Student: The target is a thioredoxin domain-containing protein from Bacteroidota: MKKFSLFALIYLVVVTSSAQTQLPSVQLSTLKGETISSTALLNDKVPVVISFWSTICKPCIEELNAFKDQWAKWQKEVNFQLVAVSTDDARSVARVRGFAASREWPFTILLDKNQDFKRALNVNSIPQLYIIGTDGKIVYSHIGYTPGSETKVLEVLKGL

The starting minibinder is: RLTEEDLYYYYYFYYYYYEYYDEDYYYFYQYLYLYYYFRRQNGGGDGDDEDLQEFLRLLQRALEEGPKNFDFDQLNEALERLIDRKEAQ

Computed backbone of the complex, before any changes:
């Protein structure tokens, strides 16, 4: 009885902590149609900013444009990756490719065509952004965008 | 000839119509924005560019027939041809 109670307590604590903090493993697509695992984003061992967006989401595009405008400066101040994950469906893939090209976004664009990543991270509204530490843990998130709020992302990255 | 001001104008135009929540018009203006982007890449004209002329024709038809009758397959095929050409350069 004492041994069973101890294992149950340890199990409960571990389960609750792990379920709330880890980058889920799903399959994503590149703009060229290649499949990659979300866990491959951790391979470079730098923090990863994950930004969920769609072509019909104006504040999403405003946030990504703000990241583009600051890109050269921020890349000199802190080492990180930005991955813009589109939630657009298959009918929109050509527009996603076109938007990325026309905006000259310097960061990575991936497609969550089946919305598995969106669901795994409980993304119910966009824009929604996460910062993933080098150990795969989620260390920051926010929902929505207002001009200037992107600076909080840099502040968090600098504290890692 | 399409200028950076023209592209900014069509981005601004997309911005205003998106706020009025007609989803079908959002898609039309996204294709229109990309048409003018590729037109600028083509030196500001579409006179001898068959792919660009076809994309414009499809946009004009979509406008005439209304957003409930959009042929996404044709629009996407035309757009993908323009993207593929640019990436091959």
């Amino acid at each position: 009885m004492k041994k069973f109670s101890l294992f149950a307590l340890i199990y409960l604590v571990v389960v609750t902590s792990s379920a709330q903090t880890q980058l889920p493993s799903v399959q994503l697509s590149t703009l060229k149609g290649e499949t990659i695992s979300s866990t491959a984003l951790l391979n470079d061992k730098v923090p990863v900013v994950i930004s969920f967006w769609s072509t019909i989401c104006k504040p999403c595009i405003e946030e990504l444009n703000a990241f583009k405008d600051q890109w050269a400066k921020w890349q000199k101040e802190v080492n990180f990756q930005l991955v813009a994950v589109s939630t657009d469906d298959a009918r929109s893939v050509a527009r996603v490719r076109g938007f990325a090209a026309s905006r000259e976004w310097p960061f990575t664009i991936l497609l969550d065509k089946n919305q598995d990543f969106k669901r795994a991270l409980n993304v119910n509204s966009i824009p929604q952004l996460y910062i993933i530490g080098t150990d795969g843990k989620i260390v920051y998130s926010h929902i929505g965008y207002t001009p200037g709020s992107e600076t909080k992302v840099l502040e968090v990255l600098k504290g890692l | 000839r399409l200028t950076e001001e023209d592209l900014y104008y069509y981005y601004y135009f997309y911005y205003y119509y998106y706020e009025y929540y007609d989803e079908d018009y959002y898609y039309f203006y996204q294709y229109l924005y990309l048409y003018y982007y590729f037109r600028r890449q083509n030196g500001g004209g579409d006179g001898d560019d068959e792919d660009l002329q076809e994309f414009l024709r499809l946009l004009q038809r979509a406008l005439e027939e209304g957003p409930k009758n959009f042929d996404f397959d044709q629009l996407n095929e035309a757009l993908e041809r323009l993207i593929d050409r640019k990436e091959a350069q």

Tutor: All structures and binding outcomes here are computational estimates, and none has been measured.

Student: Can you tell me whether p.Gln30Asp+p.Leu79Glu improves the binder's affinity?

Tutor: No, predicted affinity drops sharply, and no reliable complex emerges. In the starting binder, Gln30 in helix 2 hydrogen-bonds to the target's Arg95 and Thr55 backbone, while Leu79 in helix 4 rests against target Ala94 and Arg95. Acids may be costly to bury there, even beside an arginine. The start remains the current lead.

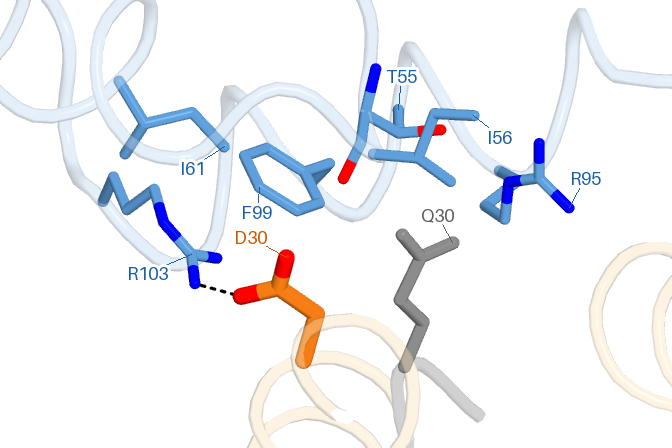
The p.Gln30Asp swap near target Thr55, Arg95 and Phe99, with the old side chain gray, the new one orange and target residues blue. Dashes in these pictures mark polar contacts in a single prediction; only those that persist from model to model count as bonds in the text.

Student: How does p.Ile83Met+p.Glu87Asn affect the favourability of binding?

Tutor: It goes far down in the prediction, with no trustworthy pose. Both original helix 4 residues meet the target's Arg97, Ile83 by nonpolar contact and Glu87 by a salt bridge. Neutral asparagine cannot supply that charge, though flexible methionine may share the blame.

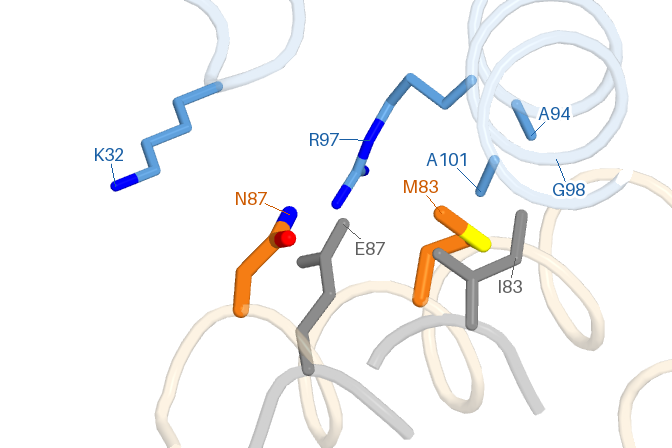
The p.Ile83Met+p.Glu87Asn swaps near target Arg97 and Ala101.

Student: Does p.Tyr15Glu+p.Leu34Phe strengthen the binder's hold?

Tutor: Yes, it strengthens predicted binding, making this the current lead. In helix 1, Glu15 forms a salt bridge with target Lys58, which tyrosine only leaned against. In helix 2, Phe34 keeps leucine's contacts with target Arg95 and Gly98 and also reaches Phe99 and Ser102. Glycine's lack of a side chain plausibly leaves room for a flat ring, but either swap could contribute.

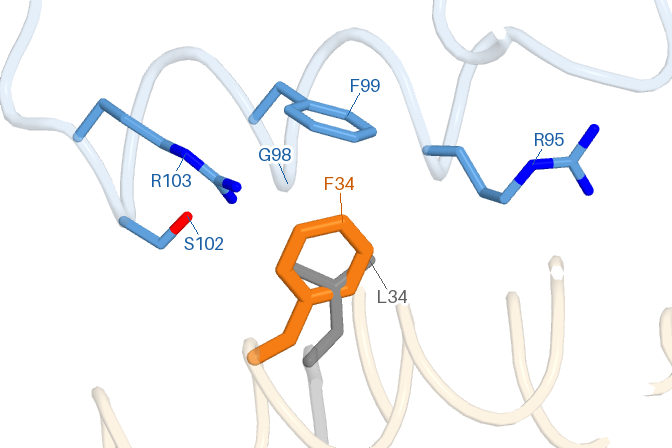
The p.Leu34Phe swap beside target Arg95, Gly98, Phe99 and Ser102.

Student: Give me a call on p.Phe34His+p.Asp84Gln: keep, cut or indifferent?

Tutor: Cut; modelled binding is far worse, and the binder cannot be placed reliably. Histidine puts a smaller, polar ring where Phe34 covered the target helix, and glutamine gives up Asp84's salt bridge to target Arg97. Either might be responsible.

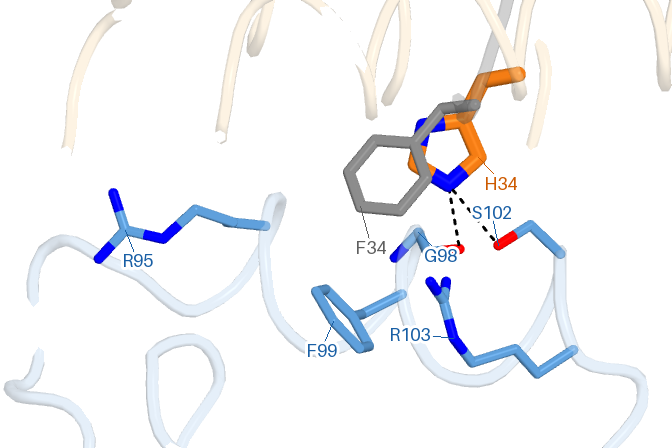
The p.Phe34His swap near target Gly98 and Phe99.

Student: Characterise the outcome of p.Tyr37Phe+p.Ile83Glu.

Tutor: Severely impaired binding is predicted, without a credible pose. Binder Tyr37 lay along target Ala101 and Ser102 and hydrogen-bonded to Glu104, which phenylalanine's ring cannot do. Glu83 could in principle pair with target Arg97, but it replaces a nonpolar contact and crowds the binder's neighbouring acids.

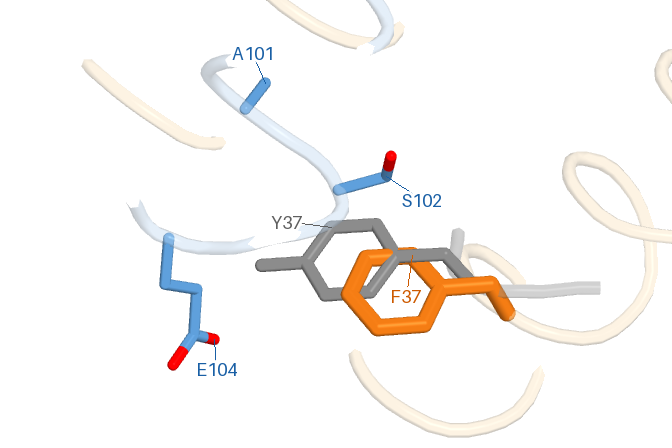
The p.Tyr37Phe swap, overlaid on the earlier design's pose, with target Ala101, Ser102 and Glu104.

Student: Would p.Tyr27Ile+p.Gly45Ser improve affinity?

Tutor: Yes, predicted affinity improves, and this becomes the current lead. Ile27 in helix 2 touches target Ile56 and Arg95, just as tyrosine did, while loop position 45 makes no lasting contact either way. The smaller side chain may let its neighbours settle closer: binder Tyr18 and Tyr26 now reach target Lys58, and Glu23 reaches Ile56, although Tyr31 loses its hydrogen bond to target Arg95.

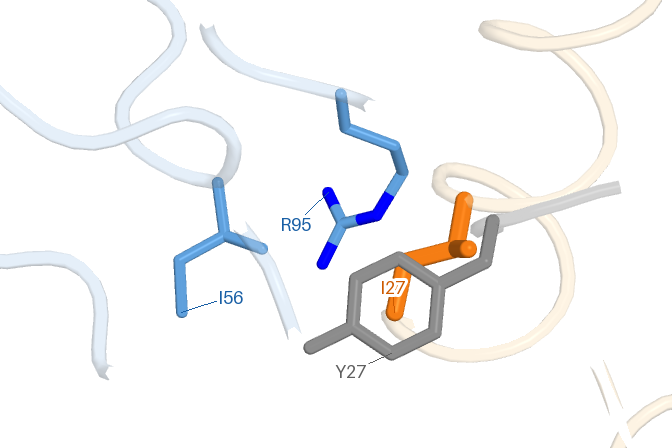
The p.Tyr27Ile swap beside target Ile56 and Arg95.

Student: What happens to the favourability of binding with p.Tyr33Gln+p.Glu77Lys?

Tutor: It is essentially unaffected in the prediction, so the current lead stays. Binder Gln33 trades the ring's contact with target Ser102 and Arg103 for a hydrogen bond to Arg103, apparently a fair exchange. Position 77 has no persistent target contact with either charge.

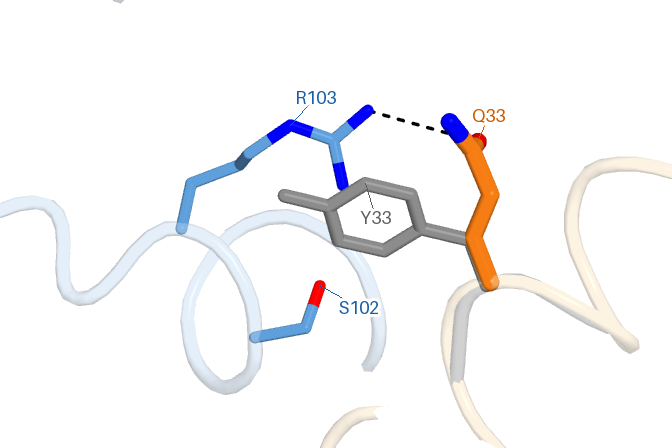
The p.Tyr33Gln swap beside target Ser102 and Arg103.

Student: Does p.Gln30Arg+p.Glu80Asp tighten the hold?

Tutor: No, predicted binding gets much weaker, with no dependable arrangement. Binder Gln30 was hydrogen-bonded to target Thr55 and Arg95 and touching Phe99. Arginine brings bulk and positive charge to an already positive patch. Shortening Glu80, which contacts target Ala94 and pairs with Arg97, could add to the damage.

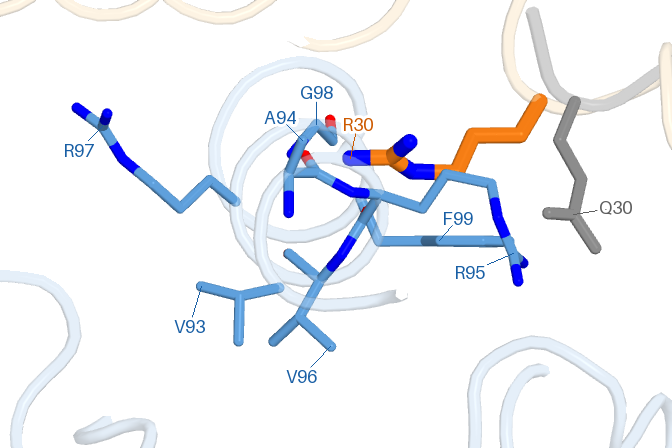
The p.Gln30Arg swap, overlaid on the earlier design's pose, near target Arg95 and Phe99.

Student: Keep, cut or indifferent on p.Tyr31Phe+p.Phe34Leu?

Tutor: Cut; computed binding worsens greatly. Binder Phe31 still lies against target Arg95, but Leu34 retreats from Phe99 and Ser102, and some contacts with target Ile56 and Lys58 vanish. This supports the value of Phe34, though the missing hydroxyl at 31 could also matter.

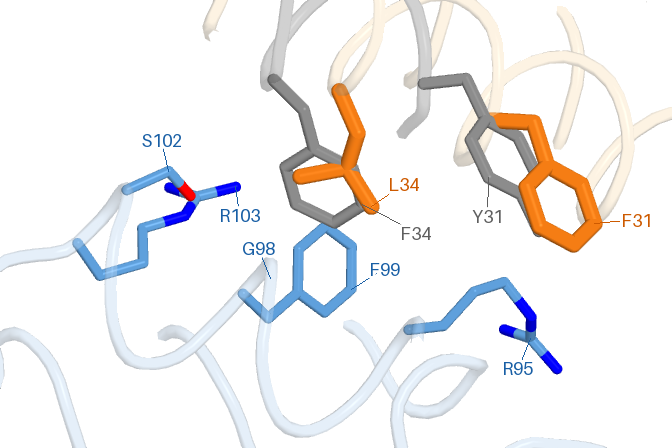
The p.Tyr31Phe+p.Phe34Leu swaps near target Arg95, Gly98 and Phe99.

Student: How would you characterise p.Tyr14Arg+p.Tyr26Phe?

Tutor: Impaired binding, by prediction, so neither swap stays. Binder Tyr14 had no regular partner, whereas Arg14 sits near target Arg103 and probably repels it. Binder Phe26 keeps tyrosine's contact with target Ile56 but loses Lys58.

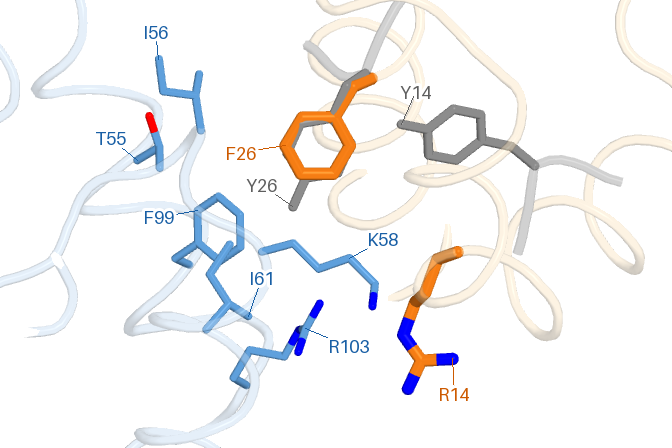
The p.Tyr14Arg+p.Tyr26Phe swaps near target Ile56, Lys58 and Arg103.

Student: Can you say whether p.Tyr33Gln+p.Arg85Lys raises affinity?

Tutor: No, predicted affinity is steady, and the current lead is retained. Binder Gln33 again substitutes a hydrogen bond to target Arg103 for ring contact, and position 85 remains off the interface. A ring at 33 seems optional.

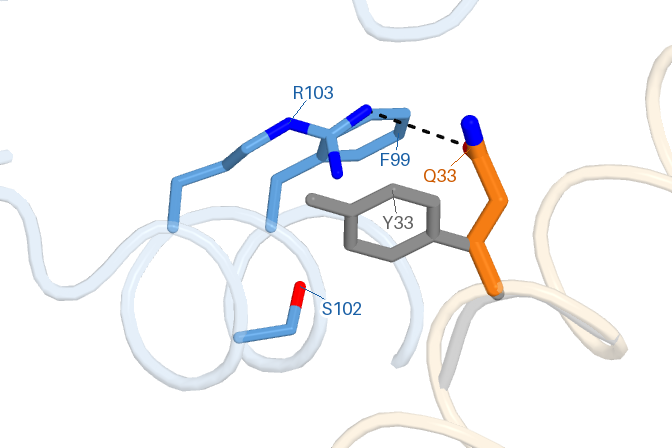
The p.Tyr33Gln swap near target Phe99, Ser102 and Arg103.

Student: How is the thermodynamics of binding affected by p.Phe34Ser+p.Gln41Lys?

Tutor: Predicted favourability goes down steeply. Binder Lys41 gains a salt bridge to target Glu104, which glutamine only grazed, but little Ser34 hardly reaches the surface that phenylalanine covered. A charge pair at the edge apparently cannot repay the loss of central packing.

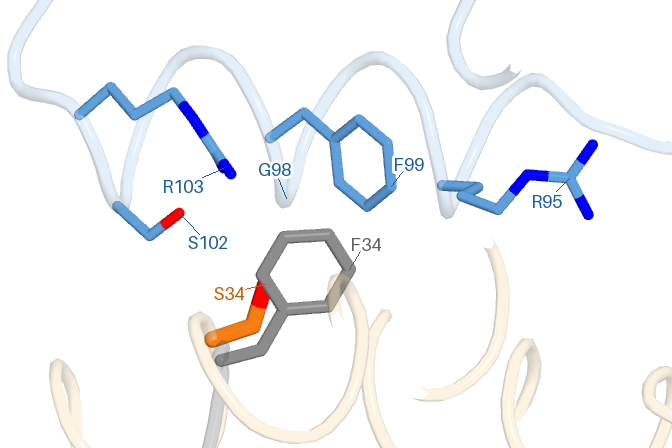
The p.Phe34Ser swap facing target Gly98, Phe99 and Ser102.

Student: Is the hold any stronger with p.Phe34Tyr+p.Glu80Asp?

Tutor: No, modelled binding gets weaker. Binder Tyr34 adds a hydrogen bond to the target's Arg95 backbone but loses Ser102. Asp80 still pairs with target Arg97 but no longer touches Ala94, so either swap could cost contact. Since Asp80 permits a pose here, Arg30 is the likelier cause of the earlier collapse.

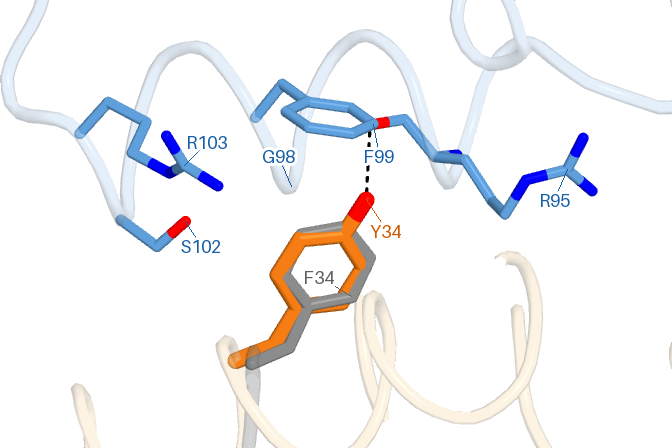
The p.Phe34Tyr swap beside target Arg95, Gly98 and Phe99.

Student: What is your call on p.Tyr21Leu+p.Arg85Lys?

Tutor: Indifferent; predicted binding is flat, and neither is carried forward. In a binder loop, Leu21 just brushes target Lys58, where tyrosine had no lasting contact. Position 85 still has no partner.

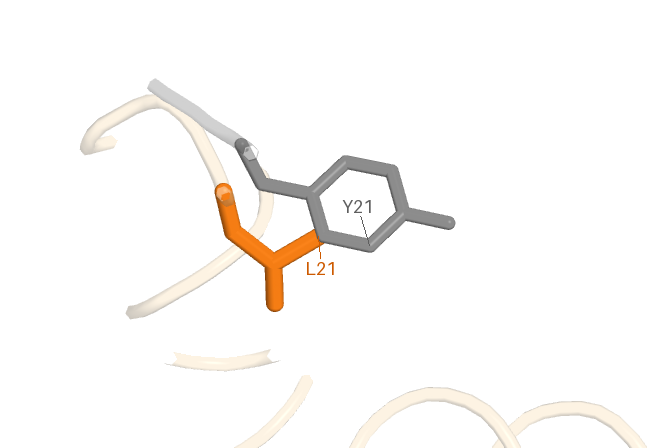
The p.Tyr21Leu swap, with no target residue close enough to be drawn.

Student: Describe the outcome of p.Tyr21Leu+p.Asn76Asp.

Tutor: Improved binding is predicted, so this is now the current lead. Binder Leu21 makes a backbone hydrogen bond with target Lys58, and Asp76 touches target Ala94 as asparagine did. Binder Tyr26 takes over the bond to the target's Thr55 backbone, while Gln30 switches to target Arg103. Leu21 brought no gain in the previous trial, which points to Asp76 or the combination. Extra negative charge may suit this arginine-rich face, but Asp76 forms no salt bridge.

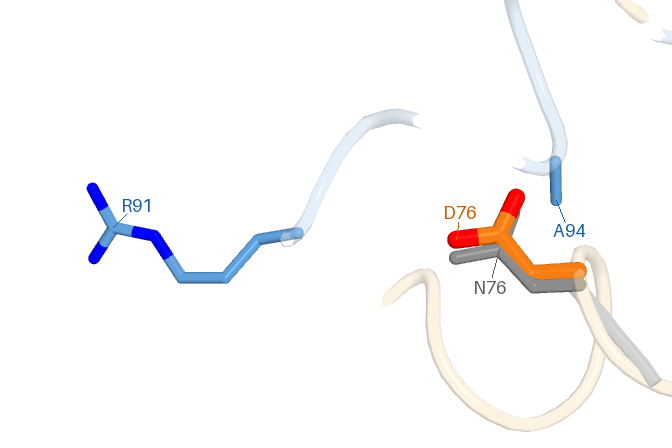
The p.Asn76Asp swap near target Arg91 and Ala94.

Student: Does affinity improve with p.Glu23Pro+p.Leu79Tyr?

Tutor: No, predicted affinity drops heavily, and the pose becomes uncertain. Binder Glu23 touched target Ile56, and proline could distort helix 2 there. Binder Leu79 sat against target Gly98, where tyrosine may be too bulky.

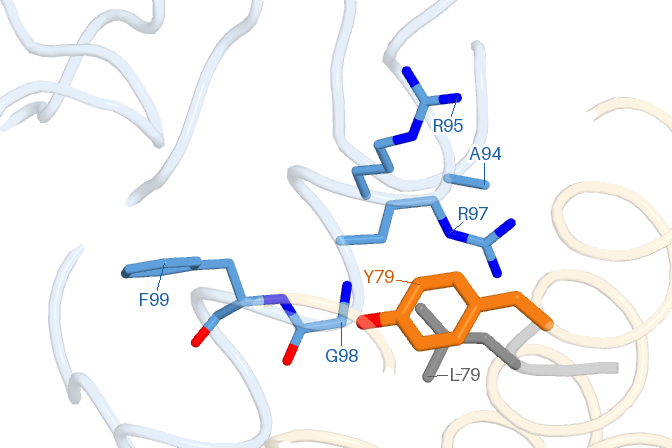
The p.Leu79Tyr swap near target Ala94, Arg95 and Gly98.

Student: And the favourability of binding with p.Leu21Tyr+p.Ile27Glu?

Tutor: It goes down in the prediction. Binder Glu27 gains a salt bridge to target Arg95 but gives up Ile56, and Tyr21 loses the backbone bond to target Lys58. Binder Glu23, Tyr18 and Tyr26 also lose contacts in that region, which suggests that holding this target loop matters more than the new charge pair.

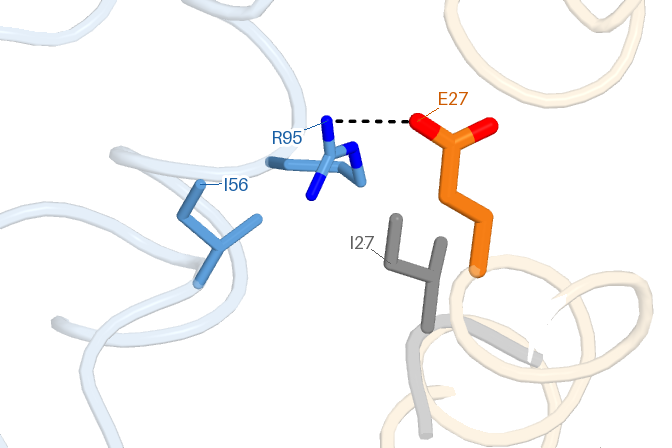
The p.Ile27Glu swap beside target Ile56 and Arg95.

Student: Which design comes out best overall?

Tutor: The current lead, carrying p.Tyr15Glu+p.Tyr21Leu+p.Tyr27Ile+p.Leu34Phe+p.Gly45Ser+p.Asn76Asp. It is predicted to bind far better than the start, with a confidently modelled interface, although Glu15's salt bridge does not persist in it.

Its sequence is: RLTEEDLYYYYYFYEYYYEYLDEDYYIFYQYLYFYYYFRRQNGGSDGDDEDLQEFLRLLQRALEEGPKNFDFDQLDEALERLIDRKEAQ

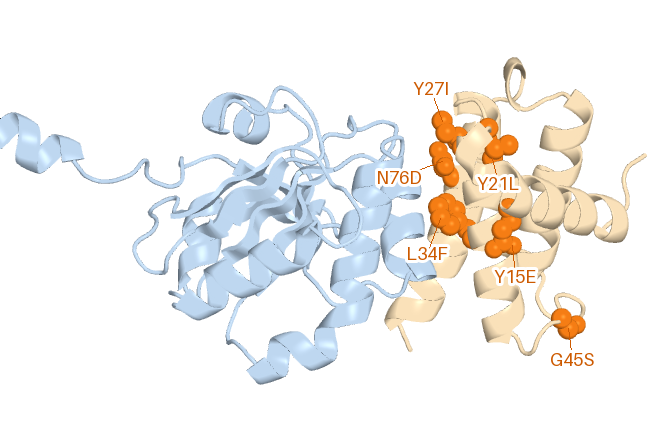
The final complex, with the target pale blue, the binder pale orange and side chains that differ from the start as orange spheres.

Student: What does this target want from a binder?

Tutor: The predictions favor phenylalanine at binder position 34, lying across target Arg95, Gly98, Phe99 and Ser102. Around it they favor neutral, hydrogen-bonding Gln30, Tyr31 bonded to target Arg95, and Tyr37 bonded to target Glu104. Position 33 accepts tyrosine or glutamine.

At the target's Thr55, Ile56 and Lys58, they favor compact, nonpolar Ile27 and hydroxyl-bearing Tyr26, supported by Glu23 and by backbone bonds from Tyr18 and Leu21. On binder helix 4, they favor aliphatic Leu79 and Ile83, Asp76 by target Ala94, and Glu80, Asp84 and Glu87 around target Arg97.

The swaps came in pairs, so individual blame is tentative. Still, the predictions argue against smaller or more polar residues at 34, charge at 30, bulk at 79, positive charge near target Arg103, and removing the acids around target Arg97. Even on this positive surface, they disfavor trading the nonpolar contacts at 27, 79 and 83 for acids.